The target was a YaaL family protein from a Clostridiaceae bacterium.

Target sequence: MGAELVKYGPGNSIKPKSVKRPVFRRSRASAALTCEERHIIDAALRAKEEWLEAGINFEQVTDELLVDYYTYRMKACESKYTYFLRLAKTKGLSHYLQV

Starting binder sequence: SKEEKKKALKMKIDRIKEFIAFYSAKLKKAKEEGDSGQAVAALEDMLAFLQRILDRLKEKLANV

The predicted pose of the binder on its target:
Amino acid sequence: MGAELVKYGPGNSIKPKSVKRPVFRRSRASAALTCEERHIIDAALRAKEEWLEAGINFEQVTDELLVDYYTYRMKACESKYTYFLRLAKTKGLSHYLQV
Amino acid sequence: SKEEKKKALKMKIDRIKEFIAFYSAKLKKAKEEGDSGQAVAALEDMLAFLQRILDRLKEKLANV
């Protein structure tokens, strides 16, 4: 379903590529996040995935230089993940992040 | 060779043990300082992942 959205609607003239946004955006209990809030959560999740991928590669490689490379990459990805977790806490988003 | 396999596995085991020690210290500090449940859970999840890698590497080393 890669159908291109028509951009003719009033207000937000393009029907958004993501049309699942709640109509009543003032309610933010657990169902809806702003774009900024969603971006922070997505960045944390991506950093976690990158950390996991680096660990998988670490386990698979045999060359000593590649083992060292993925060692450093895991450290970098953890720092990025920790940063976005802390940012989420500052913005009251911690309960949206999975364990 | 068999000896080259053992050396590579021992190197990886040493690196993973260093990671586990590092994240274990961070987890202990986070619990002592009353950090958020999400922060503690994230460290616990990372440690579990690393422990599984360590277990697999030790098994491979034992079977070389």
């Amino acid at each position: 379903m890669g159908a291109e959205l028509v951009k003719y609607g009033p207000g937000n003239s393009i029907k958004p590529k993501s049309v699942k946004r709640p109509v009543f955006r003032r309610s933010r209990a657990s169902a809806a996040l702003t774009c900024e809030e969603r971006h922070i959560i997505d960045a944390a999740l991506r950093a976690k995935e990158e950390w996991l991928e680096a660990g998988i590669n670490f386990e698979q490689v045999t060359d000593e230089l590649l083992v060292d490379y993925y060692t450093y990459r895991m450290k970098a990805c953890e720092s990025k993940y920790t940063y976005f977790l802390r940012l989420a806490k500052t913005k009251g988003l911690s309960h949206y992040l999975q364990v | 060779s068999k000896e080259e396999k053992k050396k590579a596995l021992k190197m990886k085991i040493d690196r993973i043990k260093e990671f586990i020690a590092f994240y274990s210290a961070k987890l202990k500090k986070a619990k002592e300082e009353g950090d958020s449940g999400q922060a503690v859970a994230a460290l616990e999840d990372m440690l579990a992942f690393l422990q599984r890698i360590l277990d697999r590497l030790k098994e491979k080393l034992a079977n070389v």

All structures and outcomes described here were predicted by a model, and none was tested experimentally.

The first mutant, Ala41Ser/Ala42Leu/Leu50Phe, was predicted to be very harmful compared with the starting binder, which served as the reference. All three mutations lay in the binder's second helix. Ala41 had rested against the target's Val99, a contact that serine did not keep. Leu42 still met the target's Tyr81, but the binder's Met46 lost that ring, and Phe50 only grazed the target's Trp51, where leucine had fitted closely. The larger side chains may have held the helix away from this aromatic surface.

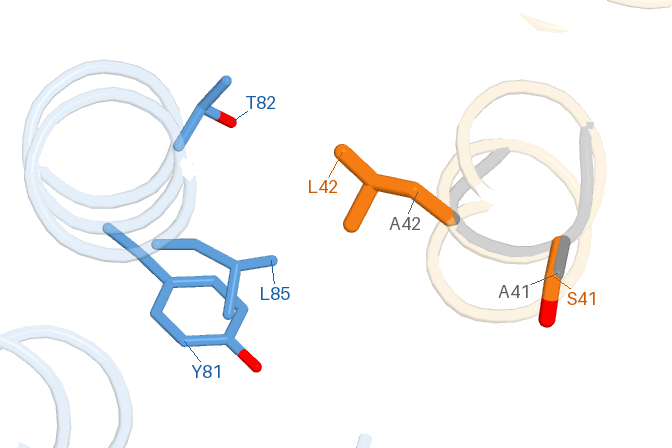
Ala42Leu and Ala41Ser near the target's Tyr81, Thr82 and Leu85, with the old binder laid onto the new pose, old side chains in gray, new ones in orange and target residues in blue. Throughout, dashed lines are the polar contacts of just the one model drawn; a bond that most other predictions lack is treated as absent in the text.

With Arg15Glu/Met46Ile/Phe49Gln, computed binding went down sharply, and the model could not place the binder reliably. In the reference, Arg15 of the first helix formed a salt bridge with the target's Asp68, Met46 lay against the target's Trp51, Glu78 and Tyr81, and Phe49 covered its Trp51, Leu52 and Gly55. The mutant brought an acid toward an acid, replaced a flexible chain with a branched one, and made a hydrophobic contact polar. Any of these could have been responsible.

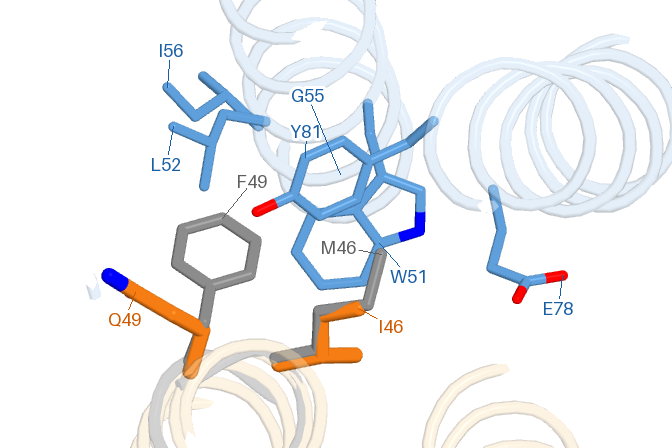
Phe49Gln and Met46Ile laid onto the earlier design's pose, beside the target's Trp51, Leu52, Gly55, Ile56, Glu78 and Tyr81.

Arg15Asn/Phe19Val/Lys26Glu, all in the first helix, was less likely to bind, by the model. Asn15 exchanged the salt bridge for hydrogen bonds to the target's Asp68 and Thr71. Phe19 had spanned the target's Thr71, Met74 and Lys75, whereas the smaller valine reached only Lys75. Reversing the charge at binder position 26 removed its salt bridge to the target's Glu78. New salt bridges elsewhere apparently did not compensate, and the reference was retained.

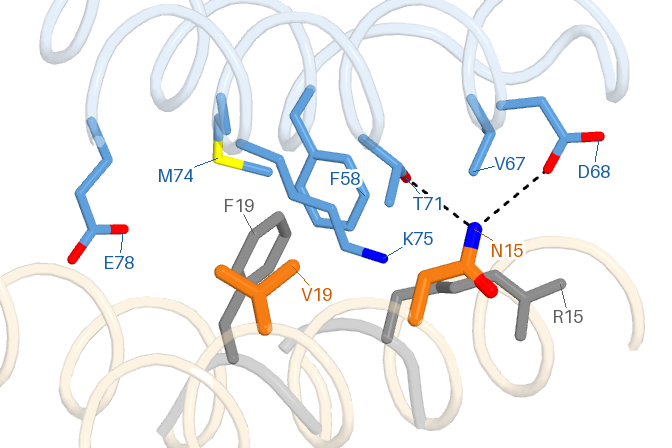
Arg15Asn and Phe19Val among target residues including Phe58, Asp68, Thr71, Met74 and Lys75.

Computed binding also went down for Phe22Trp/Met46Arg/Leu50His. Trp22, at a previously unengaged position in the first helix, merely brushed the target's Lys75. Arg46 and His50 made hydrogen bonds to the target's Thr82 and Glu78, respectively, but both left its Trp51, and Arg46 left Tyr81 as well. Polar contacts seemed a poor exchange for nonpolar cover of those rings.

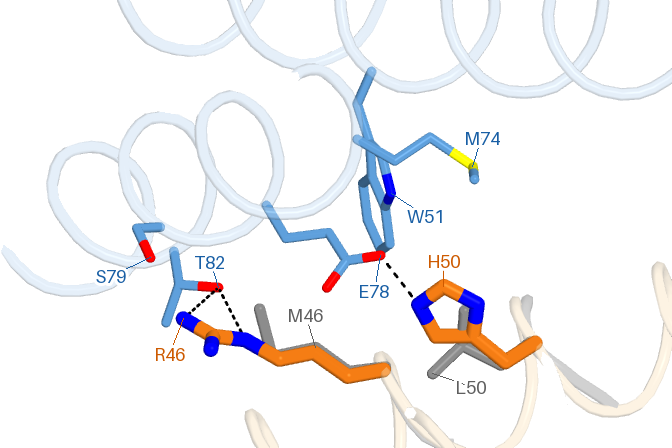
Met46Arg and Leu50His with the target's Trp51, Met74, Glu78, Ser79 and Thr82, the old binder laid onto the new pose.

Ala8Ile/Glu18Lys/Glu32Ala was predicted to be helpful and became the reference. Early in the first helix, Ala8 had scarcely reached the target's Thr62, while the longer isoleucine settled against its Glu64, whose side chain offers nonpolar carbons as well as a charge. Binder positions 18 and 32 made no lasting target contact before or after. The added packing was a plausible cause, although removing two acids might also have suited the acidic stretch of target facing the first helix. The binder's Arg15 also gained a hydrogen bond to the target's Thr71.

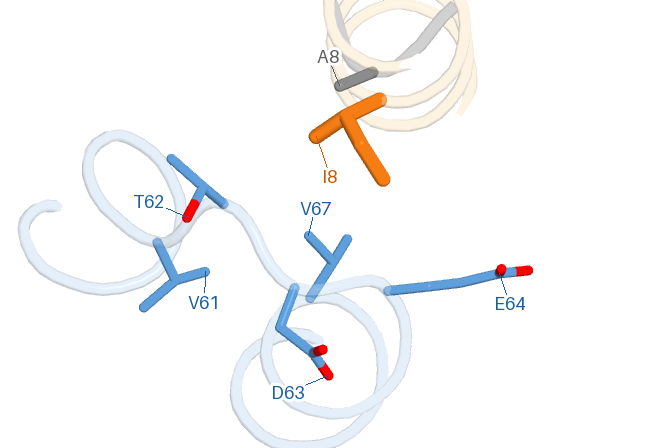
Ala8Ile beside the target's Val61, Thr62, Asp63, Glu64 and Val67.

Lys12Tyr/Phe19Glu/Phe49Trp was far less likely to bind, by the model, which found no dependable arrangement for the complex. Lys12 had laid its chain against the target's Phe58 and Val67 and hydrogen-bonded to the backbone of Glu59 and Val61, a combination that a rigid tyrosine would struggle to copy. Glu19 put a charge where a ring had met the target's Met74, and Trp49 added bulk next to its Gly55. Their effects could not be separated.

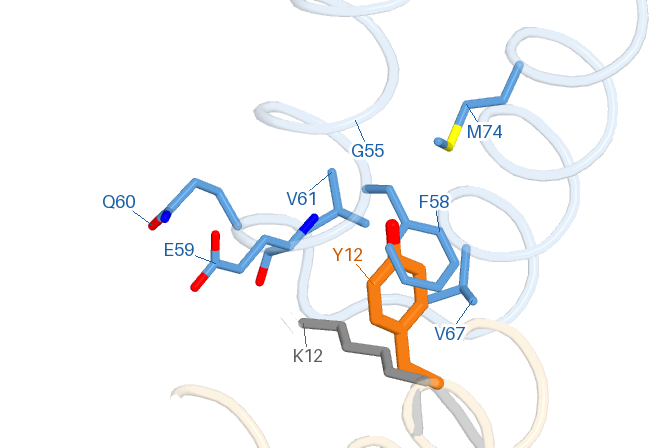
Lys12Tyr laid onto the earlier design's pose, near target residues including Phe58, Glu59, Val61 and Val67.

For Tyr23Ile/Ala39Glu/Ile53Val, computed binding went up, and these mutations joined the previous three in a new reference. Ile23, in the first helix, kept contact with the target's Glu78 but gave up the tyrosine's packing and hydrogen bond with Trp51. In the second helix, Glu39 turned an idle position into a salt bridge with the target's Arg86, while Val53 stayed against its Glu59 and no longer reached Gly55. The binder's loop residue Ser36 also came to lie against the target's Lys89. The new charge pair may have helped, but it was not tested alone.

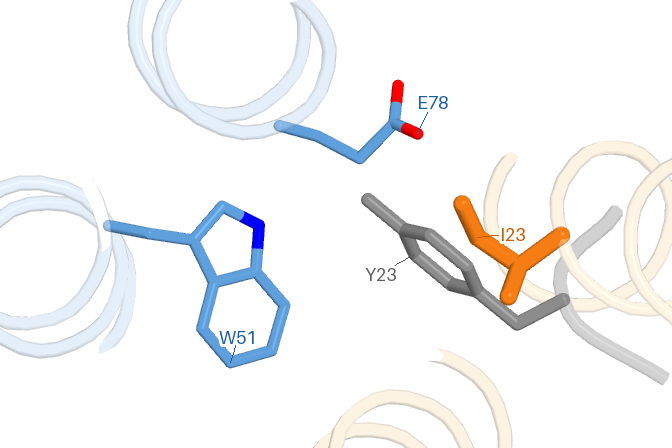
Tyr23Ile with the target's Trp51 and Glu78.

Arg15Asn/Ala41Gly/Val53Leu was predicted to be harmless but no better, so the reference stood. Asn15 lost the salt bridge to the target's Asp68, yet kept Phe58 and hydrogen-bonded to Thr71. Gly41 gave up a marginal contact with the target's Val99, and Leu53 extended to its Phe58. Asparagine was thus tolerable at position 15, suggesting that the third mutant had suffered from its other mutations or their combination.

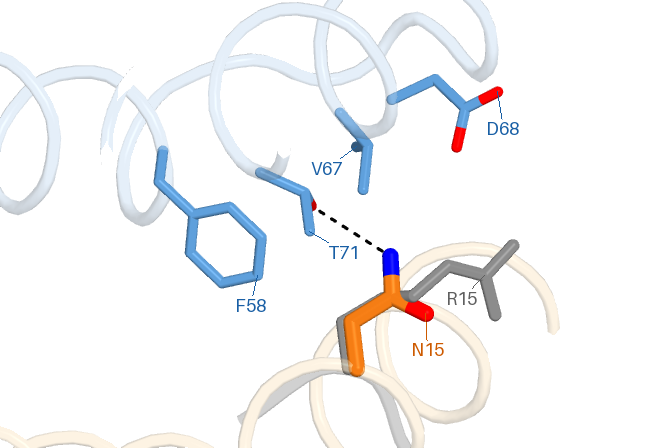
Arg15Asn with the target's Phe58, Val67, Asp68 and Thr71.

Computed binding held steady with Lys26Arg/Ser36Glu/Gln38Asn, which was not adopted. Arg26 preserved the salt bridge to the target's Glu78 and added a hydrogen bond to Thr82, but approached the like charge of Arg86. Glu36 lost the loop's contact with the target's Lys89. Asn38, early in the second helix, traded the target's Gln98 for backbone hydrogen bonds to Ser94 and Leu97. Gains and losses may have cancelled.

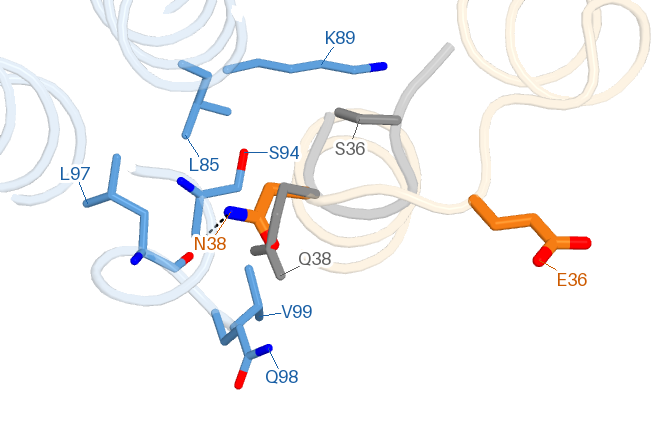
Gln38Asn and Ser36Glu near target residues including Lys89, Ser94, Leu97 and Gln98.

Met11Gln/Leu57Ile/Lys60Arg was about as likely to bind as the reference, by the model, and was set aside. Gln11, in the first helix, retained methionine's contacts with the target's Glu64 and Val67 and added hydrogen bonds to Asp68 and the Glu64 backbone. Binder position 57 remained peripheral, and Arg60 lost lysine's salt bridge to the target's Glu59. Burying a polar group costs it bonds to water, which may explain why the extra hydrogen bonds brought no evident gain.

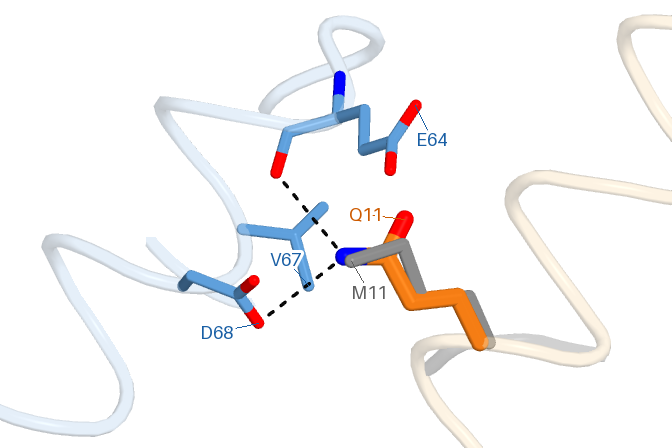
Met11Gln with the target's Glu64, Val67 and Asp68.

Lys7Arg/Ile16Leu/Phe19Val was likewise predicted to be harmless, leaving the reference in place. The first two mutations were conservative: Arg7 kept a salt bridge to the target's Glu64, and Leu16 stayed against its Phe58. Val19 lost the target's Met74 and only skimmed Thr71 and Lys75, so the ring appeared dispensable in this background. That shifted suspicion in the third mutant toward Lys26Glu.

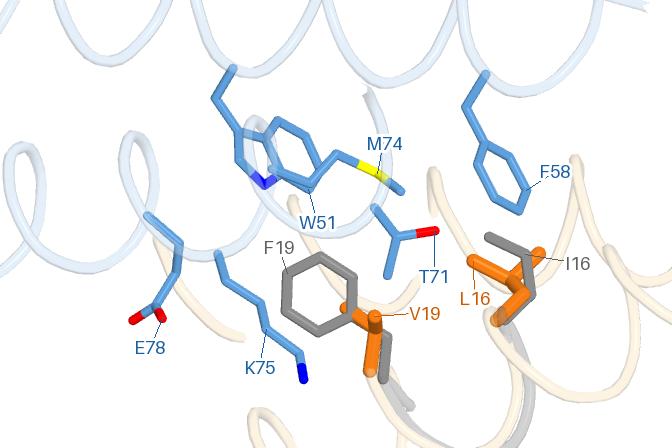
Phe19Val and Ile16Leu among target residues including Phe58, Thr71, Met74 and Lys75.

Arg15Pro/Asp45Glu/Lys60Glu left computed binding essentially unchanged and was not carried forward. Pro15 lay against the target's Phe58 and Thr71, while binder positions 15, 26 and 60 all lost their salt bridges. The longer Glu45, in the second helix, gained one with the target's Lys48. The contacts did not fully explain this tolerance, especially as proline usually disrupts a helix.

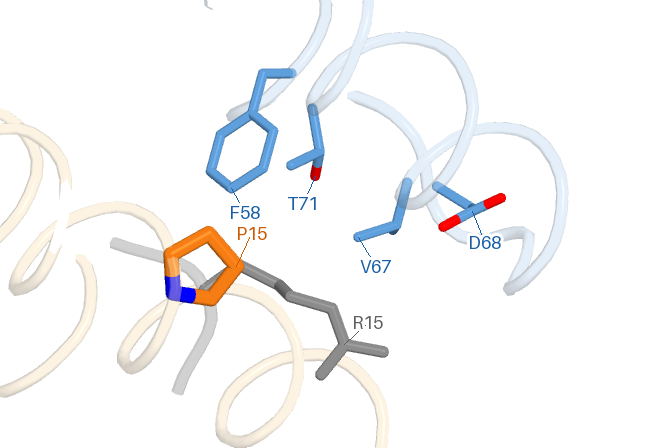
Arg15Pro with the target's Phe58, Val67, Asp68 and Thr71.

Lys12Pro/Asp35Glu/Lys60Phe was predicted to be severely harmful, and no trustworthy complex emerged. The binder's loop residue Asp35 had only brushed the target's Arg86 and Lys89, and the salt bridge from position 60 had already seemed expendable. Pro12 was therefore the leading suspect, since it could not reproduce lysine's hydrogen bonds to the target backbone and might have distorted the first helix.

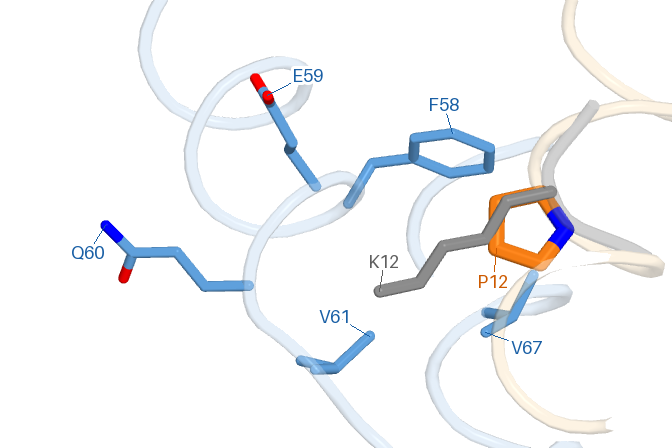
Lys12Pro laid onto the earlier design's pose, beside the target's Phe58, Glu59, Gln60, Val61 and Val67.

The model rated Phe19Ser/Asp45Glu/Val53Met neither more nor less likely to bind, and the reference remained. Ser19 let go of the target altogether, Glu45 again paired with the target's Lys48, and Met53 spread across its Gly55, Phe58 and Glu59. Either position 19 contributed little, or the second helix made up for its loss.

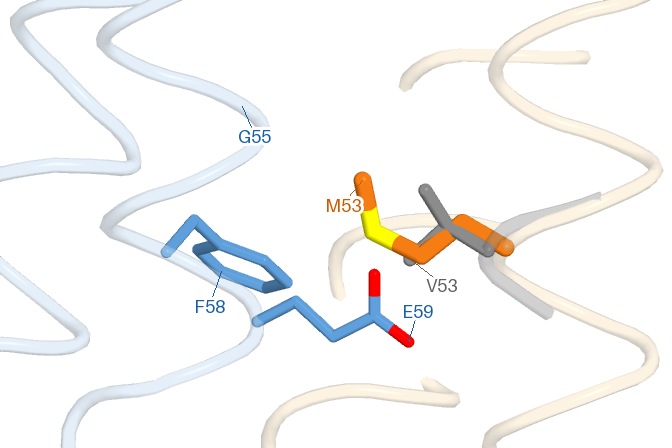
Val53Met with the target's Gly55, Phe58 and Glu59.

Computed binding stayed level with Lys10Arg/Phe22Glu/Gln38Val, which was also passed over. Binder position 10 remained clear of the target. Glu22 formed a salt bridge with the target's Lys75 but sat near its Glu78, so attraction may have been offset by repulsion. Val38 replaced a hydrogen bond to the target's Gln98 with packing against Ser94, Leu97 and Gln98, suggesting that this edge accepted either chemistry.

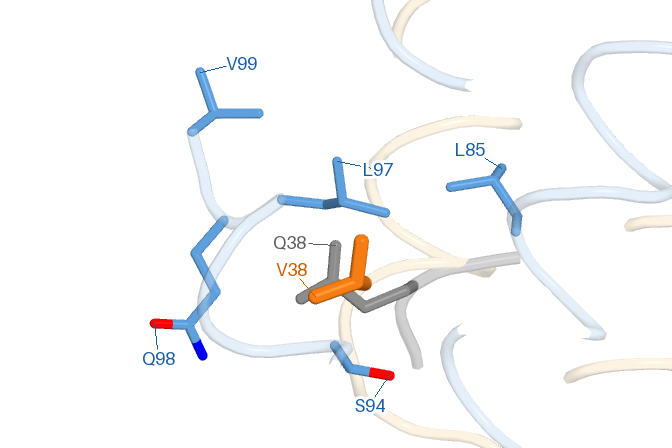
Gln38Val near the target's Leu85, Ser94, Leu97, Gln98 and Val99.

Ala41Asn/Ala42Leu/Leu50Ile was predicted to be harmful. Asn41 lost a faint contact with the target's Val99, Ile50 stayed against its Trp51, and Leu42 reached Leu85 as well as Tyr81. However, the binder's Met46 lost the target's Tyr81, just as in the first mutant, and Glu39 no longer lay closely against its Arg86. The repetition suggested that leucine at position 42 crowded the interface, though positions 41 and 50 had also changed both times.

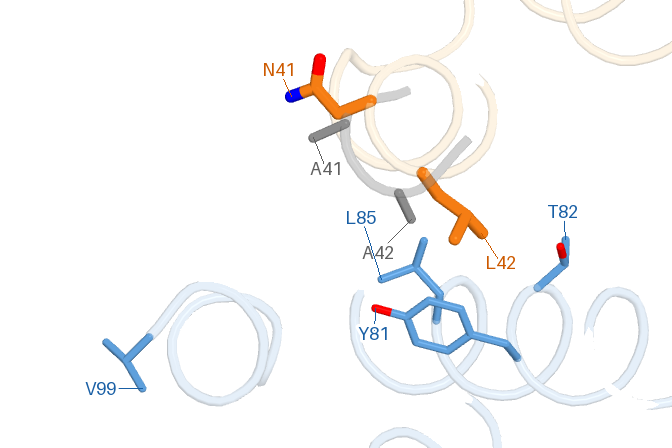
Ala42Leu and Ala41Asn with the target's Tyr81, Thr82, Leu85 and Val99.

The best design overall was therefore the seventh mutant, carrying Ala8Ile/Glu18Lys/Tyr23Ile/Glu32Ala/Ala39Glu/Ile53Val. By the model, it was far more likely to bind than the starting binder, and its interface was predicted with confidence.

Final binder sequence: SKEEKKKILKMKIDRIKKFIAFISAKLKKAKAEGDSGQEVAALEDMLAFLQRVLDRLKEKLANV

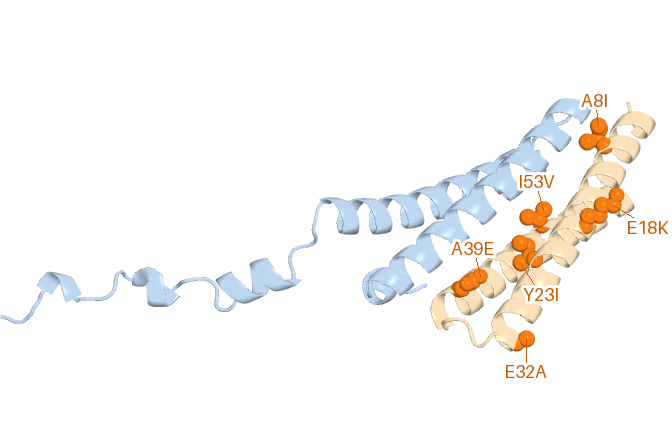
The final complex, with the target in pale blue, the binder in pale orange and side chains that differ from the start as orange spheres.

Because mutations always came in groups, the preferences of individual positions remained inferences. The predictions favored a nonpolar second-helix face over the target's Trp51, Gly55 and Tyr81, with a small Ala42, a flexible Met46, an aromatic Phe49 and an aliphatic Leu50. On the first helix they favored Lys12, reaching past the target's Phe58 and Val67 to its backbone, with an aliphatic residue at position 16 against Phe58. Every mutant that altered binder position 12, 42, 46, 49 or 50 was predicted to bind less well.

Around this core, the favored design placed Ile8 against the target's Glu64, Ile23 and a basic residue at position 26 beside its Glu78, and Glu39 opposite its Arg86. Binder positions 11, 15, 19, 38, 53 and 60 accepted varied side chains. The predictions argued against added bulk at position 42 or 49, polar replacements on the face covering the target's Trp51, and loss of Lys12. They also cast doubt on acids at positions 15, 19 and 26, which appeared only in mutants with lower computed binding.